The target is a PaaI family thioesterase from Tistrella.

Target sequence: MDPGTIDAGARLRAFVLSMPAARLLGFDFLDVAPGHVVLDLPFRPELGEHQGLFQGGILGALVDFAGASANATLLGPSEALMSLDYTVKLLRPARAAGLRAIGRVIDGGGRIGVASAELFLRDADGRVDDTGPVATGLVSTRRVDLRPRS

Starting binder: SKMLKIELIMHFLAKEIEKAEKKDNAQLAAMLYNLLGYAQELKDEGEITEKEALEHLLSFGEYFGFTDKEVEKLMKKLMKYIEKVEAAQ

Folding the sequences together gives this model.
Amino acid sequence: MDPGTIDAGARLRAFVLSMPAARLLGFDFLDVAPGHVVLDLPFRPELGEHQGLFQGGILGALVDFAGASANATLLGPSEALMSLDYTVKLLRPARAAGLRAIGRVIDGGGRIGVASAELFLRDADGRVDDTGPVATGLVSTRRVDLRPRS
Amino acid sequence: SKMLKIELIMHFLAKEIEKAEKKDNAQLAAMLYNLLGYAQELKDEGEITEKEALEHLLSFGEYFGFTDKEVEKLMKKLMKYIEKVEAAQ
Repeated sequence: MDPGTIDAGARLRAFVLSMPAARLLGFDFLDVAPGHVVLDLPFRPELGEHQGLFQGGILGALVDFAGASANATLLGPSEALMSLDYTVKLLRPARAAGLRAIGRVIDGGGRIGVASAELFLRDADGRVDDTGPVATGLVSTRRVDLRPRS
Repeated sequence: SKMLKIELIMHFLAKEIEKAEKKDNAQLAAMLYNLLGYAQELKDEGEITEKEALEHLLSFGEYFGFTDKEVEKLMKKLMKYIEKVEAAQ
């Protein structure tokens, strides 16, 4: 490996997906760009509620990951994020083969980052139902400098 | 007060990433990959002391999941690597 060629998007993807919680949830990144992420979460019965819908808390977790990851795209390598809060509005029942999540930075220039996240249903072939989100949310994070102070 | 070249630290981390990948330890590889990015941001300093390297690694480990024991092990490997490279010059 050449240490002089480090892809910031690849580092973010690797860090997020290596989290035990991300592995438990089972999403992947379809896109990582400055201020913008796209996640995909296949349905599994473990993510469902009694009627076979995605359970509402799972939608909240995916909102949090999408928004926080969007904020994280703007970090330098010696920085990290701390979650502050997020809100989620559950808009429609979520029955589908999977969810597509879009995270977008709204205000990322300071220590506090704010991102939106929208979740859409997608079918087994990957086609997204774009008539409206099934959940939406806002995610706030605080930027942390990892370098020790002398 | 041994000085460690940042460039050698980066080469060491690249080798440790390859080892983690060969063992299919994706979590360790991802954490080391991010540590390599951290080290790259220190590149303009050229060299840091062994104490400073430990302080950086402990701070990184707090947020990225290295225990103090794992930090000590990685520091030992680093010092061994640097001694080996310097002896070969």

Every structure and binding outcome here is a prediction, with no experimental measurement behind it.

## Mutant 1

Problem: The binder's Tyr33 lies against target Met1, Ile6, Ala10 and Arg11, and its Gln40 against Ile6. Its Ser59 touches target Pro148 and hydrogen-bonds to the Leu146 backbone. What affinity change is expected from Tyr33 to Asn, Gln40 to Val and Ser59 to Glu?

Solution: A large decrease, so the starting binder remains the working design. No reliable bound arrangement emerges, leaving the cause unresolved.

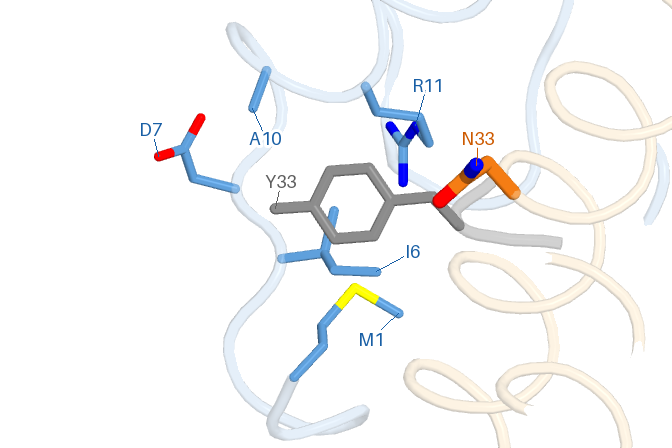
Tyr33 to Asn near target Ile6 and Arg11, with the old side chain gray, the new one orange and target residues blue. Only one of the repeated predictions is pictured each time, with dashes for its possible hydrogen bonds; the text goes by what most predictions agree on, which may be fewer bonds.

## Mutant 2

Problem: Is Tyr33 to Val, alone at that same helix 2 site, bad news for binding?

Solution: No, the prediction is neutral, and Tyr33 stays. Valine touches target Arg11 and Ala14, while contacts elsewhere come and go. A smaller hydrophobic group apparently suffices.

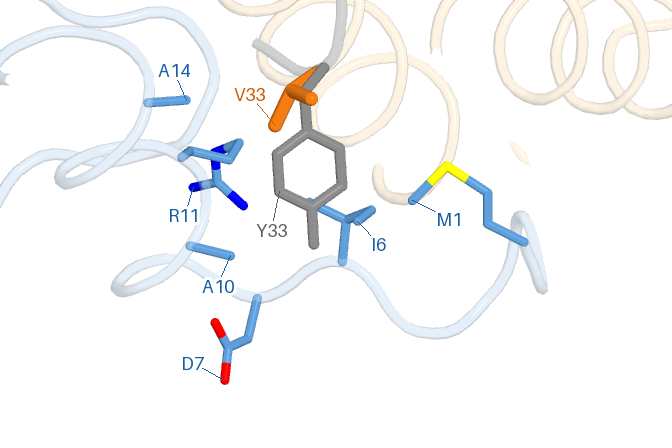
Tyr33 to Val near target Ile6, Arg11 and Ala14.

## Mutant 3

Problem: Binder Glu41, in helix 2, touches target Pro77 and hydrogen-bonds to Ser78. What happens to binding with Glu41 to Arg?

Solution: Predicted binding falls sharply, and Glu41 stays. The complex cannot be modelled with confidence. A long, positive side chain may be unwelcome near target Arg147.

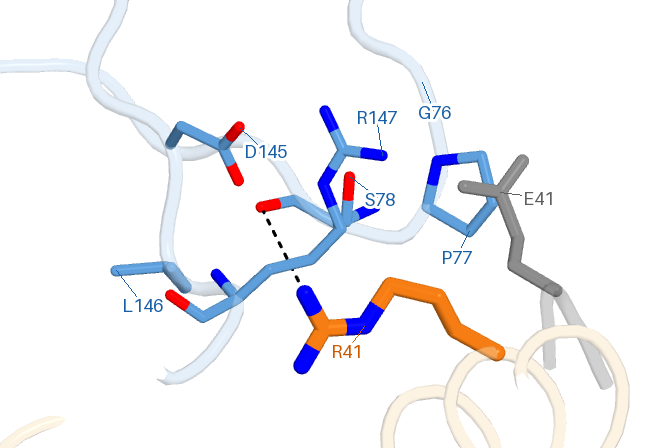
Glu41 to Arg near target Pro77, Ser78 and Arg147.

## Mutant 4

Problem: Binder Asn34, in helix 2, touches target Arg11 and hydrogen-bonds to its backbone. Would Asn34 to Gln bind better or worse?

Solution: Far better, by prediction, and this becomes the working design. Glutamine still bonds to Arg11 and adds hydrogen bonds to the target backbone at Pro77 and Glu79, probably because its extra methylene extends the amide's reach. Binder Asp24 also gains a salt bridge with target Arg23, while Glu41 loses its hydrogen bond.

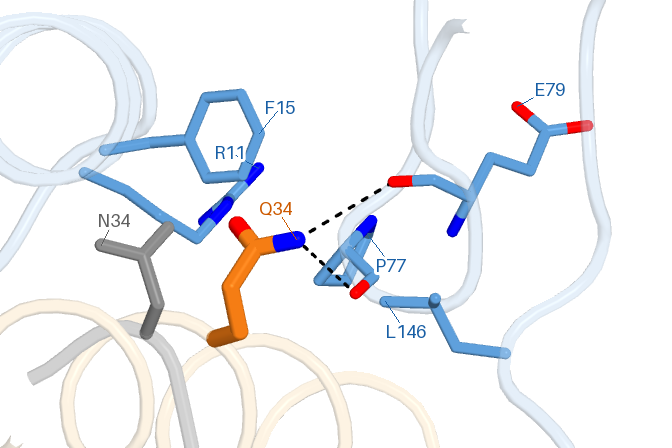
Asn34 to Gln near target Arg11, Pro77 and Glu79.

## Mutant 5

Problem: Binder Glu18 hydrogen-bonds to the backbone of target Met1, Ala26 touches target Ser18, and Phe64 meets target Phe15. What affinity change is expected from Glu18 to Met, Ala26 to Gln and Phe64 to Asn?

Solution: A large decrease, and the edits are dropped. Gln26 bonds to target Arg23, but Met18 loses the backbone bond, Asn64 only grazes Phe15, and Gln34 lets go of target Arg11 and Pro77. These losses plausibly outweigh the gain.

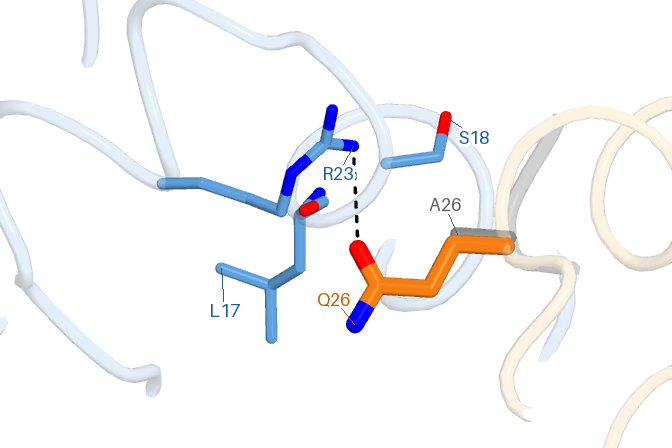
Ala26 to Gln near target Leu17, Ser18 and Arg23.

## Mutant 6

Problem: Binder Glu18 holds target Met1, while Ala26 and, faintly, Gln27 touch target Ser18. Do Glu18 to Tyr, Ala26 to Arg and Gln27 to Tyr spell trouble?

Solution: Yes, predicted binding suffers, and none is kept. Tyr27 reaches target Pro20 and Arg26 bonds to the target's Leu17 backbone. However, Arg26 sits near the like-charged target Arg23, and Tyr18 has no lasting contact. Either could be costly.

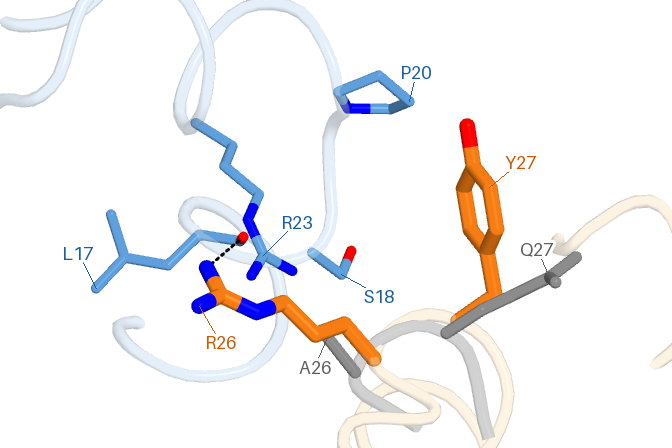
Ala26 to Arg and Gln27 to Tyr near target Ser18, Pro20 and Arg23.

## Mutant 7

Problem: Binder Ala26 meets target Ser18 from early in helix 2. What happens with Ala26 to Pro?

Solution: Binding likely stays put, as does the working design. Proline adds contact with target Arg23, evidently of little value alone. Helices often tolerate proline in their first turn.

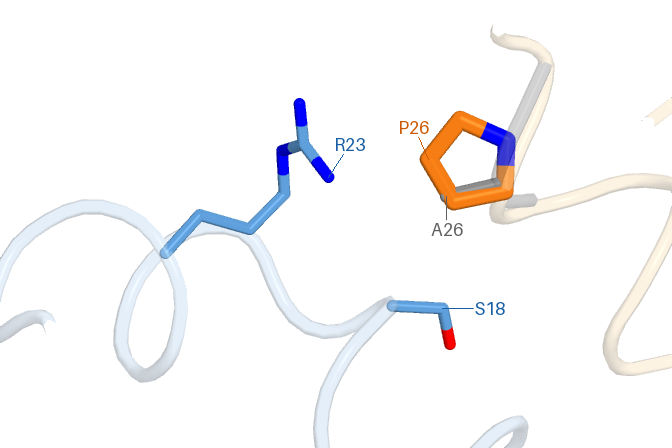
Ala26 to Pro near target Ser18 and Arg23.

## Mutant 8

Problem: Binder His11, in helix 1, touches target Pro3, Ala26 touches target Ser18, and Met31 has no regular partner. Would His11 to Tyr, Ala26 to Pro and Met31 to Tyr bind better or worse?

Solution: Better in the prediction, and all three enter the working design. Tyr11 meets Pro3, Pro26 meets target Ser18 and Arg23, and Tyr31 stays unengaged. Binder Gln40 gains a bond to the target's Ile6 backbone, and Gln34 trades target Arg11 for Leu146. Since Pro26 alone is neutral, a tyrosine probably contributes, perhaps Tyr11 through ring stacking on Pro3, though neither is isolated.

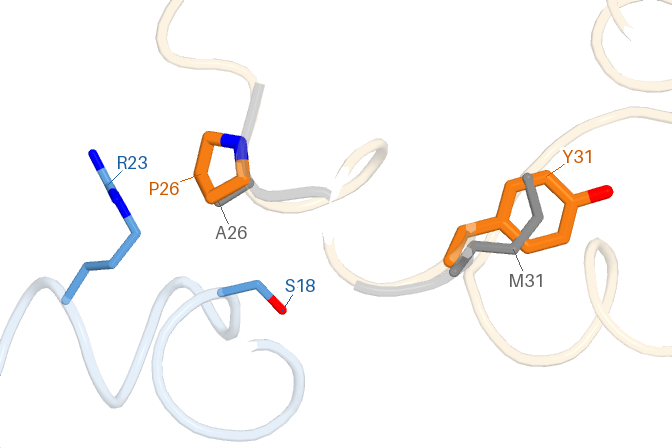
Ala26 to Pro and Met31 to Tyr, with target Ser18 and Arg23.

## Mutant 9

Problem: Binder Glu21, in helix 1, just brushes target Met1. What affinity change is expected from Glu21 to Met?

Solution: None to speak of, so Glu21 stays. Methionine finds no stable partner, suggesting a peripheral position.

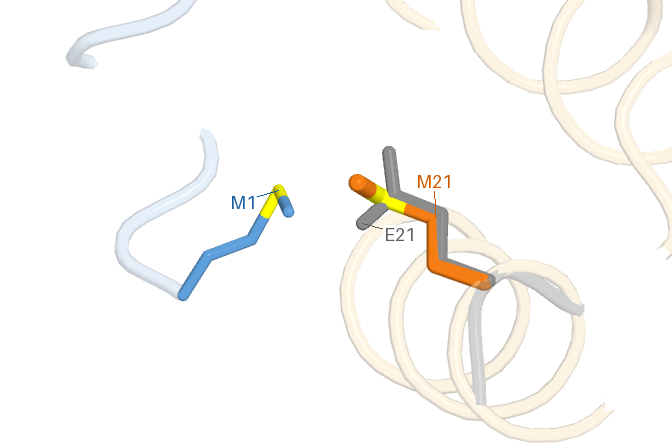
Glu21 to Met with target Met1.

## Mutant 10

Problem: Binder Ile17 touches target Met1, while Glu55 and His56, in helix 3, touch target Pro148. Are Ile17 to Val, Glu55 to Asp and His56 to Asn bad news?

Solution: No, predicted binding is about the same, and they are not adopted. Each smaller residue keeps its partner, so these contacts seem undemanding.

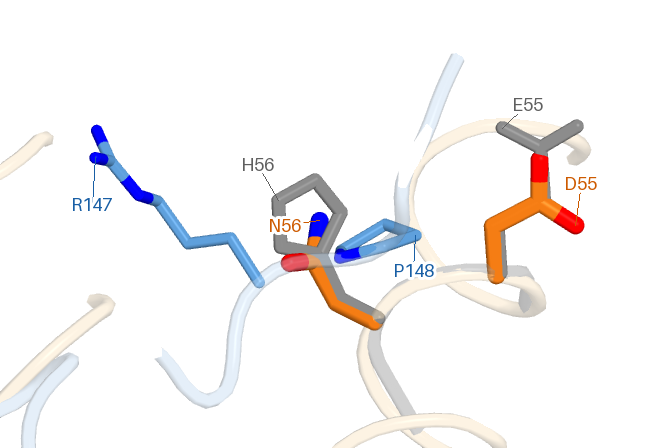
His56 to Asn and Glu55 to Asp near target Arg147 and Pro148.

## Mutant 11

Problem: Binder Tyr33 now touches target Ile6, Arg11 and Ala14. Gln34 bonds to the target backbone at Pro77 and Glu79, and Tyr38 touches target Ser78 and Arg147. What happens with Tyr33 to Leu, Gln34 to Lys and Tyr38 to Phe?

Solution: Binding likely goes down, and the edits are dropped. Lysine preserves both backbone bonds and phenylalanine adds target Pro77. Leucine loses Ala14, while binder Gln40 loses its Ile6 bond and Pro26 leaves target Arg23. These modest changes identify no single cause.

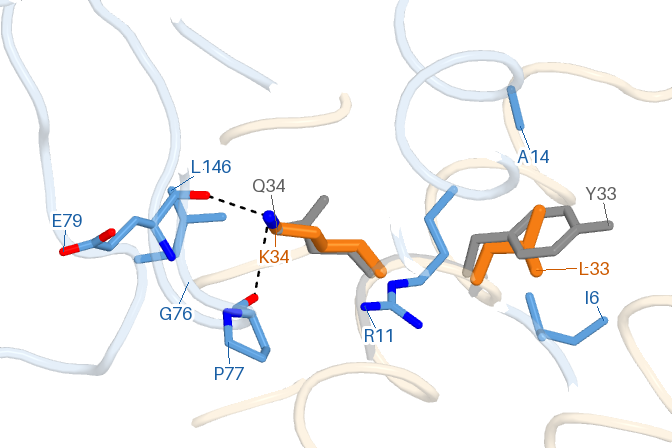
Gln34 to Lys and Tyr33 to Leu near target Ile6, Arg11, Pro77 and Glu79.

## Mutant 12

Problem: Besides Tyr33's contacts, binder Phe60 touches target Ser78 and Leu146. Binder Tyr63 touches target Phe15, Ala80 and Leu146 and bonds to the Leu81 backbone. Would Tyr33 to Gly, Phe60 to Val and Tyr63 to Glu bind better or worse?

Solution: Far worse, as modelled, and none is kept. No dependable complex forms. Removing three rings probably strips away hydrophobic surface, and glycine may destabilize helix 2.

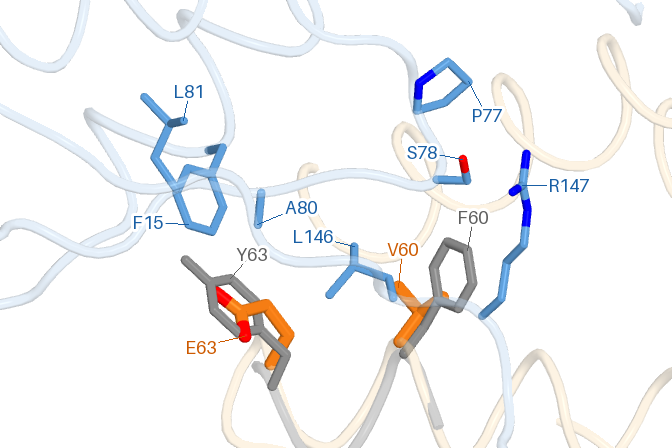
Tyr63 to Glu and Phe60 to Val near target Phe15, Ala80 and Leu146.

## Mutant 13

Problem: Binder Glu55 rests against target Pro148. What affinity change is expected from Glu55 to Asp alone?

Solution: Essentially none, and Glu55 stays. Aspartate keeps the charge and the contact, so the extra length appears unnecessary.

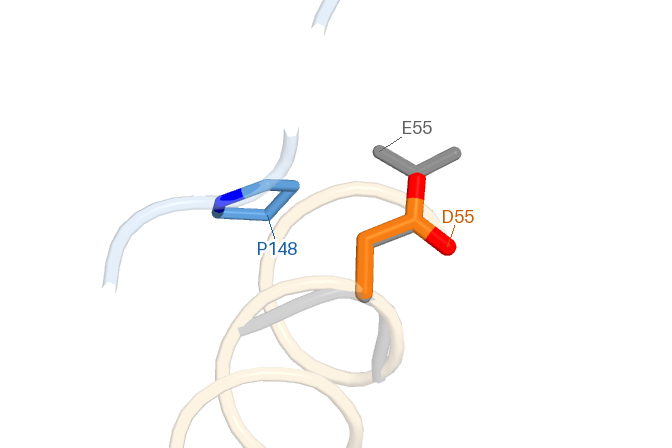
Glu55 to Asp with target Pro148.

## Mutant 14

Problem: Binder Tyr11 covers target Pro3, Tyr33 spans target Ile6, Arg11 and Ala14, and Gln34 bonds to the target backbone at Pro77 and Glu79. Do Tyr11 to Asn, Tyr33 to Leu and Gln34 to Asn hurt?

Solution: Yes, predicted binding suffers, and they are discarded. Asn11 hardly reaches Pro3, Leu33 retains only Ile6, and Asn34 touches Arg11 but loses both backbone bonds. Given mutant 4, shortening residue 34 probably contributes.

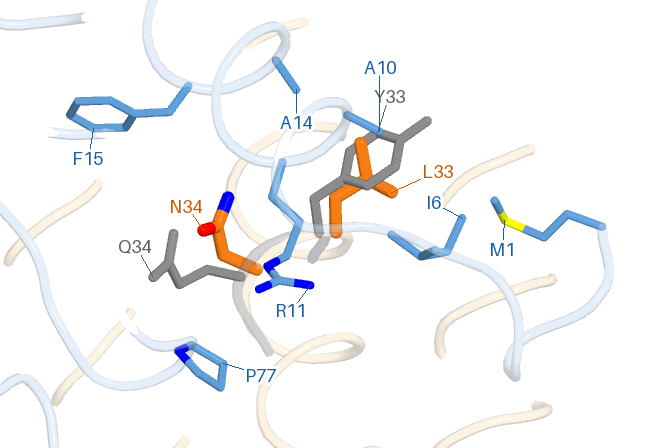
Tyr33 to Leu and Gln34 to Asn near target Ile6, Arg11 and Pro77.

## Mutant 15

Problem: Binder Gln27, in helix 2, skims target Ser18. What happens with Gln27 to Arg?

Solution: Binding likely holds steady, and Gln27 stays. Arginine makes the same marginal contact, so its charge probably has little to act on.

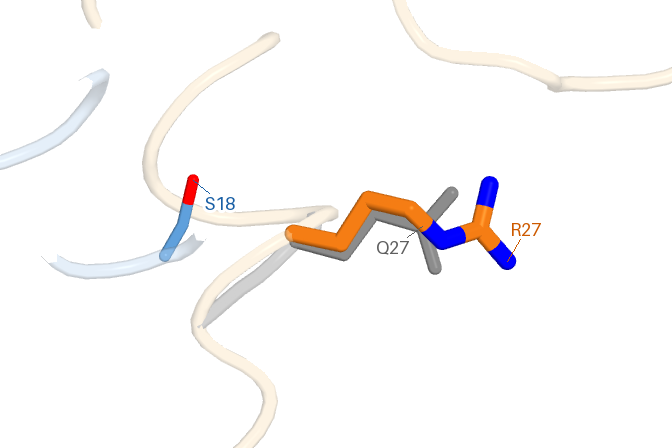
Gln27 to Arg with target Ser18.

## Mutant 16

Problem: Binder Ile17, in helix 1, lies against target Met1. Would Ile17 to Val alone bind better or worse?

Solution: Neither, by prediction, so Ile17 stays. Valine keeps the hydrophobic contact. Binder Gln40 loses its bond to target Ile6, which therefore seems dispensable.

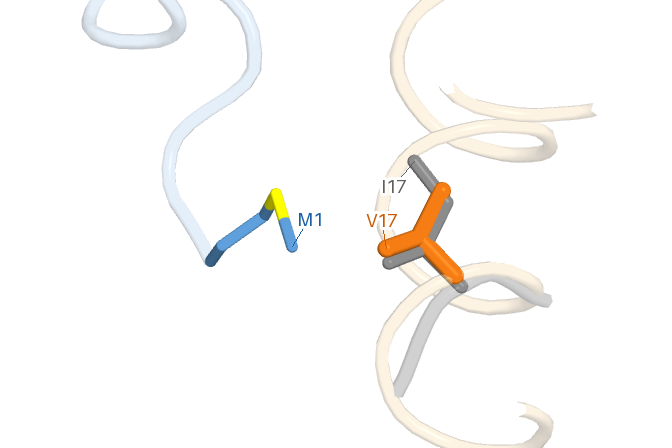
Ile17 to Val with target Met1.

## Mutant 17

Problem: Binder Leu36 touches target Pro3 and Ile6, Phe60 touches target Ser78 and Leu146, and Phe64 touches target Phe15. What affinity change is expected from Leu36 to Glu, Phe60 to Trp and Phe64 to Tyr?

Solution: A large decrease, and none is kept. The binder has no trustworthy placement. Charge against a hydrophobic patch or crowding by larger rings could be responsible.

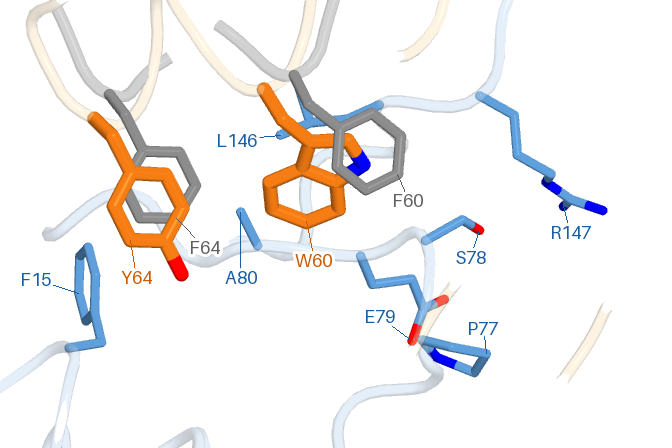
Phe60 to Trp and Phe64 to Tyr near target Phe15, Ser78 and Leu146.

## Mutant 18

Problem: Binder Glu21 and the loop residue Asp24 now only graze target Met1 and Arg23, respectively. Binder Ser59 touches target Pro148 and bonds to the Leu146 backbone. Are Glu21 to Gln, Asp24 to His and Ser59 to Gln bad news?

Solution: Yes, predicted binding drops steeply, and the edits are discarded. Gln21 and His24 make no persistent contact, and Gln59 keeps Pro148 but loses the hydrogen bond. That loss is a plausible cause, as is removing the negative charge near Arg23.

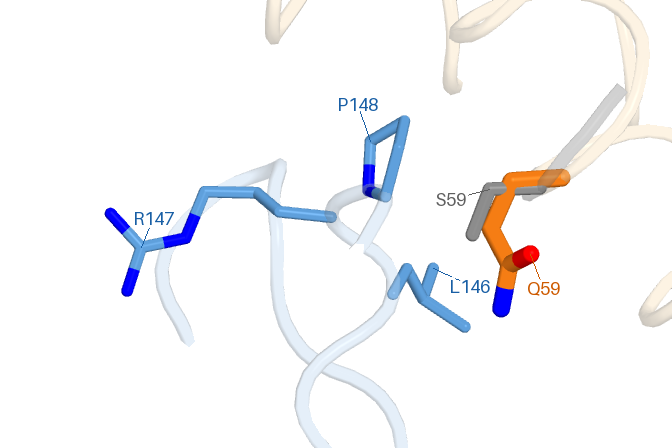
Ser59 to Gln near target Leu146, Arg147 and Pro148.

## What the predictions favor

The best design is mutant 8, carrying His11 to Tyr, Ala26 to Pro, Met31 to Tyr and Asn34 to Gln. It is predicted to bind far better than the start, with a confidently modelled interface.

Final binder: SKMLKIELIMYFLAKEIEKAEKKDNPQLAAYLYQLLGYAQELKDEGEITEKEALEHLLSFGEYFGFTDKEVEKLMKKLMKYIEKVEAAQ

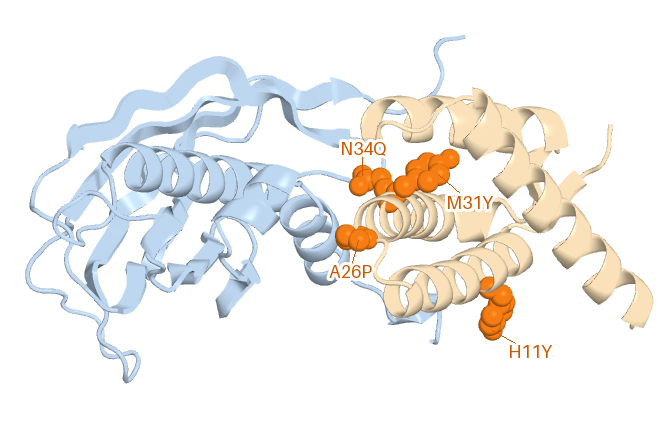
The final complex, with the target pale blue, the binder pale orange and side chains that differ from the start as orange spheres.

The clearest preference is glutamine at binder position 34, long enough to hydrogen-bond to the target backbone at Pro77 and Glu79. The predictions also favor Glu41 over arginine beside target Pro77, and tyrosine or valine at binder position 33.

Evidence from combined edits is less certain. It favors binder Tyr11 and Leu36 against target Pro3, and Phe60, Tyr63 and Phe64 over the patch around target Phe15 and Leu146. Binder Glu18 and the small hydroxyl of Ser59 supply backbone hydrogen bonds at target Met1 and Leu146. Binder positions 17, 21, 27, 55 and 56 accept some variation without predicted gain.

The predictions argue against putting charged or small polar residues at the hydrophobic contacts, lengthening binder residue 59, and placing arginine beside the target's Arg23 or Arg147.